Reading a nanobody interface through its mutations

The target is a bacterial protein of the GTP pyrophosphokinase family, or possibly one domain of it. Its binding site spans helices and neighbouring strands, with both nonpolar and charged side chains.

Target sequence: MENTMKNYEDVDSWKTIMFLYNSALKEVGTKLEILNDEFQHVHKYNPIEHIKTRIKTPESIVKKLRRYGYEISIENMVKYINDIAGVRLICSFTSDIYRLAEMIGNQSDLKVLSIKDYIKNPKESGYKSYHMLVSVPIFLSDSVVDTKVEIQIRTIAMDFWASLEHKIYYKFEGDAPDYISRDLRECAEMVSTLDEKMLSLNEAIQECLEKQEELNMSTKTKESNRQDQRVLQGLD

The binder is a 113-residue nanobody, starting from this sequence: QVQLVESGGGLVQPGRSLRLSCAASGYTGLFILMAWYRQAPGKQRELVASILIFGLTSYADSVKGRFTISRDNGKNTVYLQMNSLKPEDTAVYYCNVDGEDYWGQGTQVTVSS

Backbone model:
């Protein structure tokens, strides 16, 4: 990016833009860390496993603009690249993804610009994730600037697949053999099956816990009723 | 939700000038990118000019040298100064922020004798 910019104004513009995206990333990251702390210390169940943040590199931004067919410019970067500031929220179960998405959408200082549900509508590659594009107000010394952040919500298994697909293609230049893409899609289906099975097991255990709690409540009620009966009879 | 309100359009003769303005209404901060688009009847909406929060501008070839985009961050407002207007500039003009897919009603610019 900076090696292709000869205008001093373009270099200063780039630095200011990246400062804003980094600032928005800090804001959203901190907000999610606070939610994680709340789940850890206040609730019985914490759906969050990991929170990862990243800023897209200049090289990745240029590659994405070229792939989309756009000229390389700061304007097109801001307009068309929504994942410059990215937060990856890794959670336990697929149902947790939708719960976390709802909680994020209810944050009064975040404006949800768009949602892409790649769990219901996976990419052709097999990629599955839940993407939320949000606008974040960044309070500077004398102004407030709204900046976009993409929040990607995934299970551990979805992140496993996505991270390894990235590594497989990271060093590869040119077209990969078709069987690699096919086998990656097969792995994506295995990931989906695993997530479905683990969710079913969790639901089954929750049903067992609910039945145990109902039995404990019933036993406690019978003991109380037995105590009341003895009092009424005056025996003893 | 943010609403964009365009104004300043009208009917003018070729060679004359108009100044468009667009203000964001509702709760919002400043936008990193503000832009003007236009849409002539039966055509797709096209980018006319854009301006970044620190002032860097870009123009479509068809308007370069005739149109000037500017912004007033204190008013959260973007302007388009349109000089040497041609009949081909006839369109509804819309402002846009950060490339987001929502639009106001726009302002009509008609250039004819």

Numbering is sequential along each chain, not by an antibody scheme. Every structure and binding outcome here is computed, not measured. Each design mutates the running best, initially the starting nanobody.

In the binder's first recognition loop, CDR1, Tyr27 grazes target Lys111, and the Gly29 backbone hydrogen-bonds to target Asp146. How does changing tyrosine 27 to methionine and glycine 29 to lysine alter recognition?

Result: Predicted recognition worsens, and no reliable binding pose emerges. A long lysine may fit poorly beside the target strand, but either mutation could be responsible.

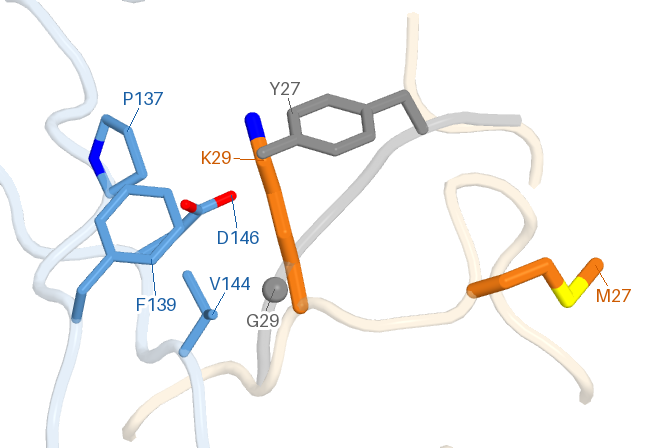
Tyrosine 27 to methionine and glycine 29 to lysine, old side chains gray and new orange, with target Pro137, Phe139, Val144 and Asp146 in blue. These views use one predicted model apiece and draw its polar contacts as dashes; only those that persist from model to model count as bonds in the text.

Binder Leu52, in CDR2, rests against target Ile74 and Glu75. If the budget covers only improvements, does leucine 52 to asparagine qualify?

Result: It doesn't; predicted binding falls sharply, and the pose is uncertain. Asparagine is similar in size, but its polar amide probably makes a poor partner for the target's isoleucine.

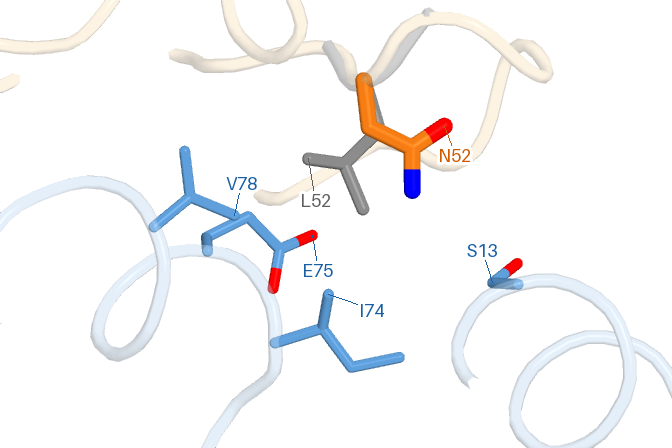
Leucine 52 to asparagine, overlaid on the earlier pose beside target Ile74, Glu75 and Val78.

Binder Leu33, in CDR1, nestles against target Glu75, Val78 and Lys79. True or false: leucine 33 to phenylalanine would boost affinity.

Result: False; predicted affinity goes down, with no dependable pose. The rigid ring may be too bulky for this helical surface.

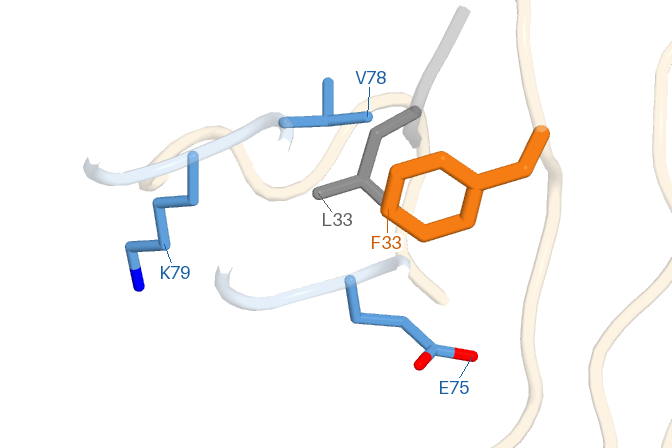
Leucine 33 to phenylalanine, with target Glu75, Val78 and Lys79.

Next door, binder Ile32 touches target Leu20, Tyr21, Val78 and Thr147. Would isoleucine 32 to leucine tighten or loosen the grip?

Result: It greatly loosens the modelled grip, leaving the new contacts uncertain. The two side chains differ only in branching, so this largely nonpolar patch seems to select for shape.

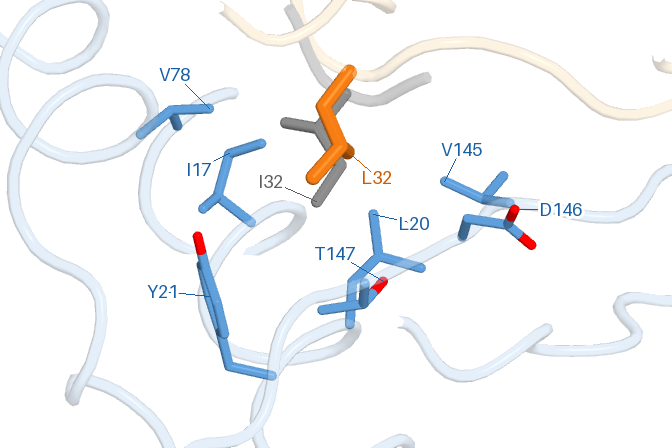
Isoleucine 32 to leucine, among target Ile17, Leu20, Tyr21, Val78 and Thr147.

Binder Asp98, in CDR3, makes a backbone hydrogen bond to target Lys148. Is aspartate 98 to asparagine an upgrade or a downgrade?

Result: A large predicted downgrade, without a trustworthy pose. The backbone bond does not explain this, since asparagine could make it too; the lost negative charge may matter.

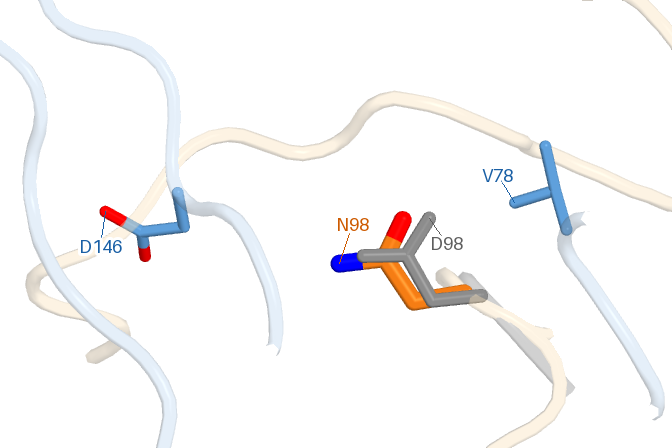
Aspartate 98 to asparagine, overlaid on the earlier pose with target Val78 and Asp146.

Binder Gly99, in CDR3, only brushes target Lys79, while binder Leu52 leans on target Ile74 and Glu75. How does combining leucine 52 to asparagine with glycine 99 to aspartate alter recognition?

Result: Predicted recognition worsens greatly, and the binder cannot be placed reliably. The asparagine is already very costly alone, and adding an acid near the target's lysine does not rescue it.

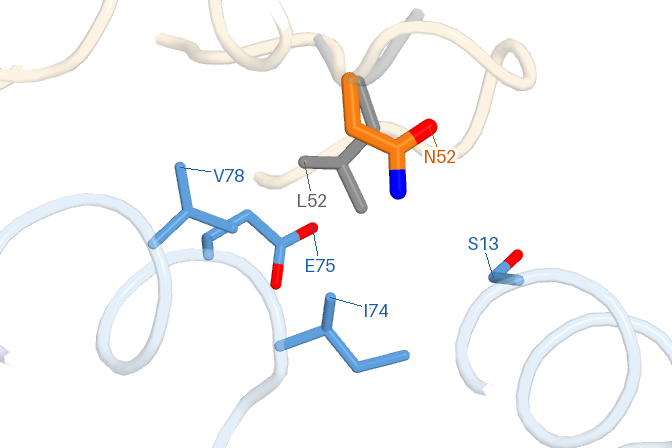
Leucine 52 to asparagine in this paired design, overlaid on the earlier pose near target Ile74 and Glu75.

Binder Phe54, in CDR2, lies against target Thr16 and Ile17. Does phenylalanine 54 to aspartate earn a place in a budget reserved for improvements?

Result: It doesn't; predicted binding drops steeply, with no clear pose. Aspartate may be repelled by target Glu9 and Asp10 nearby. The starting nanobody remains the running best.

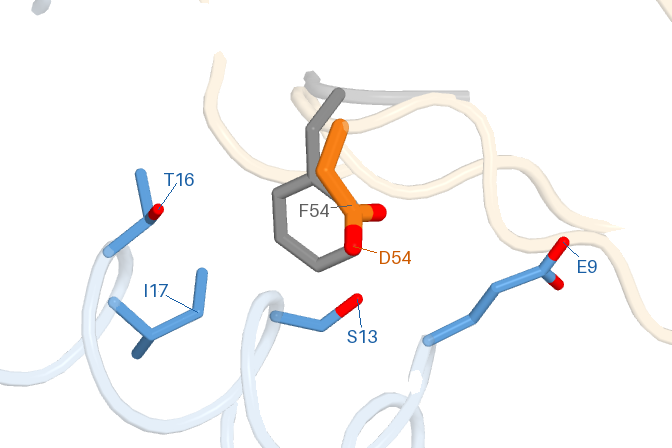
Phenylalanine 54 to aspartate, overlaid on the earlier pose near target Glu9, Ser13, Thr16 and Ile17.

Binder Glu100, in CDR3, scarcely reaches target Leu113. True or false: glutamate 100 to leucine would boost affinity.

Result: True, predicted affinity goes up, and this becomes the running best. Binder Leu100 and Tyr102 now both pack against target Leu113, whose nonpolar side chain probably prefers leucine to a charged neighbour. Binder Thr28 gains contact with target Pro137 and now bonds to target Asp146 through its backbone instead.

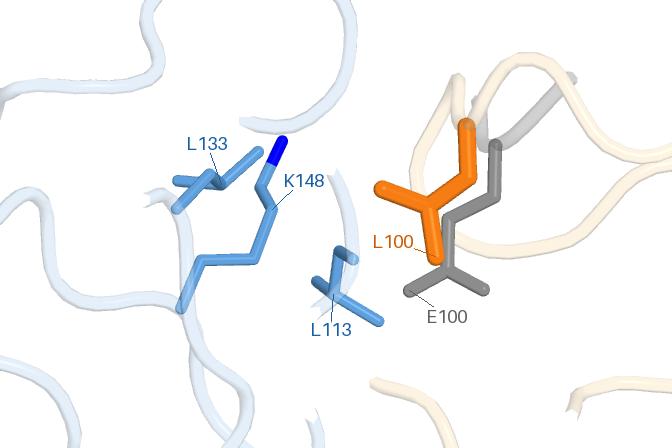
Glutamate 100 to leucine, with target Leu113, Leu133 and Lys148.

Binder Tyr102, in CDR3, both touches target Leu113 and hydrogen-bonds to its backbone; binder Gly29 retains its backbone bond to target Asp146. Would glycine 29 to asparagine with tyrosine 102 to methionine tighten or loosen the grip?

Result: They tighten the modelled grip, and both are carried forward. Binder Asn29 packs against target Val144 and Asp146 and hydrogen-bonds to the latter, while binder Met102 makes no lasting contact. Elsewhere in the binder, Tyr27 gains a hydrogen bond to target Asp146, Leu30 meets target Val145, and Thr28 loses its recent contacts. The bonding around the aspartate plausibly explains the gain, though neither mutation is tested alone.

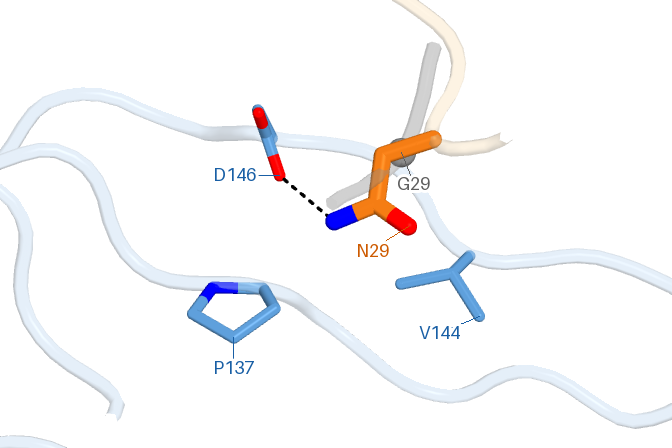
Glycine 29 to asparagine, with target Pro137, Val144 and Asp146.

Binder Leu33 still sits against target Glu75, Val78 and Lys79. Is leucine 33 to glycine an upgrade or a downgrade?

Result: A predicted downgrade. Only a faint contact with target Val78 survives. Since phenylalanine also loses ground, this spot appears to suit a medium-sized nonpolar side chain.

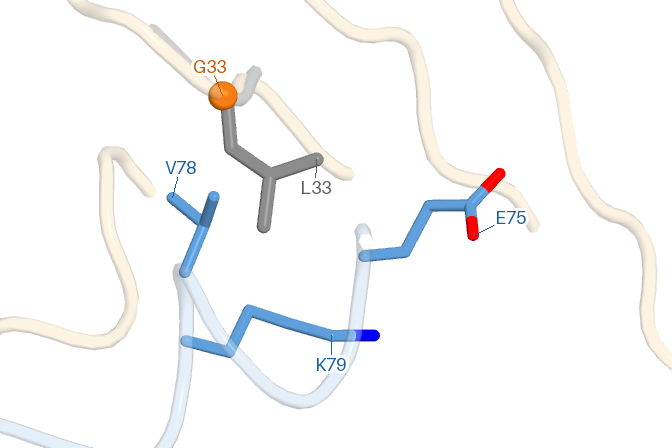
Leucine 33 to glycine, with target Glu75, Val78 and Lys79.

In the running best, binder Phe54 rests on target Thr16. How does phenylalanine 54 to threonine alter recognition?

Result: Predicted recognition improves, and the mutation is kept. Threonine touches target Ser13 and Thr16 and hydrogen-bonds to the serine, while binder Leu56 gains contact with target Asp10. A small, neutral hydroxyl-bearing residue probably suits these polar neighbours without the charge penalty of aspartate, although aspartate was tried in an earlier background.

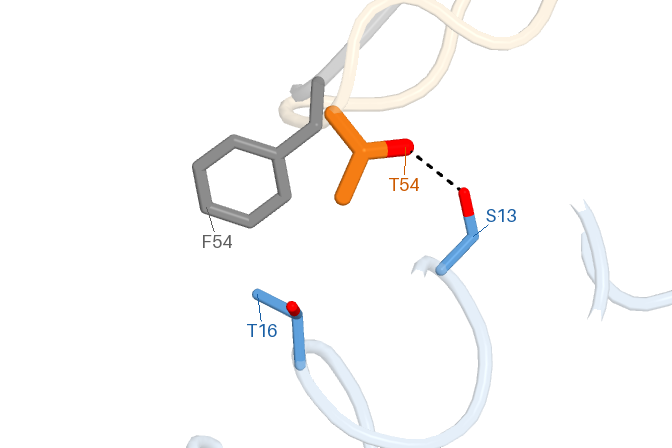
Phenylalanine 54 to threonine, with target Ser13 and Thr16.

In CDR2, binder Ser50 skims target Glu75, and binder Leu52 now contacts target Ile17, Ile74 and Glu75. With a budget for improvements only, does serine 50 to tyrosine plus leucine 52 to isoleucine qualify?

Result: It doesn't; predicted binding goes down. Target Glu75 gains packing from binder Tyr50 and a hydrogen bond from binder Tyr37, but binder Ile52 reaches only the two target isoleucines. Binder Ile32 loses target Val78 and Thr147, and binder Leu33 loses target Lys79. The lost packing probably outweighs the gains, though the two mutations' effects cannot be separated.

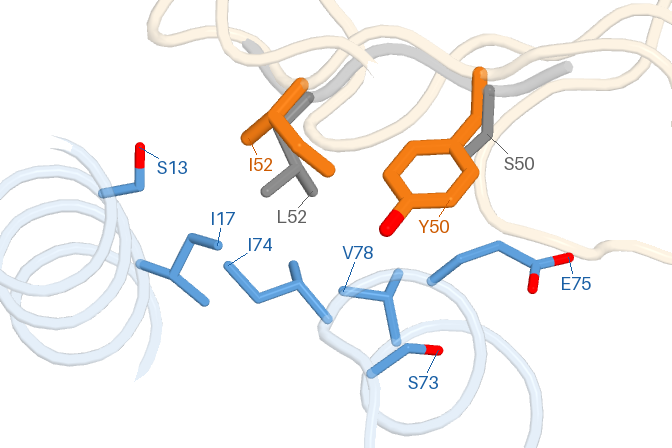
Serine 50 to tyrosine and leucine 52 to isoleucine, near target Ile17, Ile74, Glu75 and Val78.

Binder Leu56, also in CDR2, lies against target Asp10. True or false: leucine 56 to serine would boost affinity.

Result: False; predicted affinity stays about level, and leucine is retained. Serine makes only glancing contact with target Glu9, Asp10 and Ser13, suggesting that leucine's packing here contributes little.

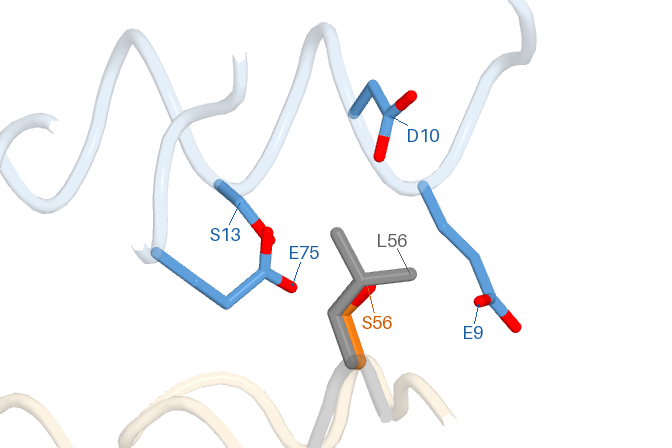
Leucine 56 to serine, with target Glu9, Asp10, Ser13 and Glu75.

Binder Asn29 touches target Val144 and Asp146, hydrogen-bonding to the aspartate. Would asparagine 29 to valine tighten or loosen the grip?

Result: It loosens the modelled grip severely. Valine touches the same residues, and binder Phe31 gains contact with target Asp146, but the hydrogen bond is gone. That loss is a likely cause; branched valine may also resist a backbone shape that glycine and asparagine readily adopt.

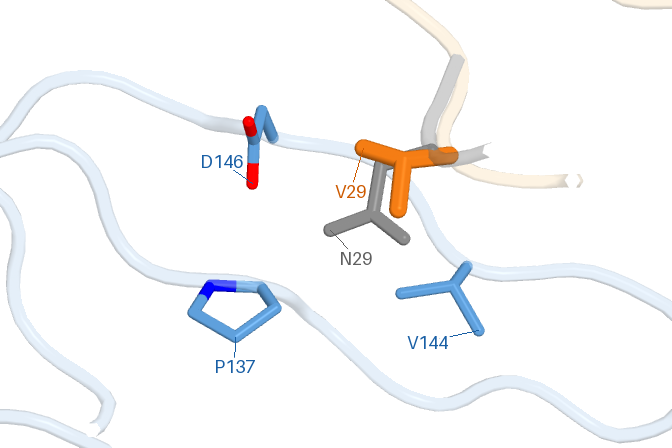
Asparagine 29 to valine, with target Pro137, Val144 and Asp146.

The best design overall carries glycine 29 to asparagine, phenylalanine 54 to threonine, glutamate 100 to leucine and tyrosine 102 to methionine. It is predicted to bind far better than the start, with a confidently modelled interface.

Final sequence: QVQLVESGGGLVQPGRSLRLSCAASGYTNLFILMAWYRQAPGKQRELVASILITGLTSYADSVKGRFTISRDNGKNTVYLQMNSLKPEDTAVYYCNVDGLDMWGQGTQVTVSS

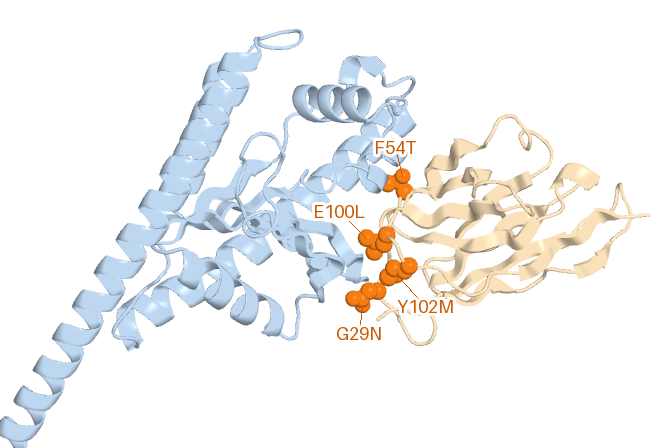
The whole final complex, target pale blue and binder pale orange, with side chains that differ from the start as orange spheres.

For this target, the predictions favor closely fitted nonpolar side chains against the helices: binder Ile32 on the patch around target Leu20, Tyr21 and Val78, flanked by binder Leu33 and Leu52. Along the strands, they favor hydrogen-bond donors, binder Asn29 and Tyr27, facing target Asp146, and nonpolar binder Leu100 on target Leu113. Small, neutral binder Thr54 suits target Ser13, while binder position 56 accepts leucine or serine. The backbone bonds from binder Leu30 to target Val144 and Asp146, and the bond from binder framework Tyr37 to target Lys79, persist but are not tested by mutation.

In the binder, the predictions argue against altered branching at 32, a much larger or smaller residue at 33, a polar amide at 52, an acid at 54, valine at 29, and replacing Asp98 with its neutral amide.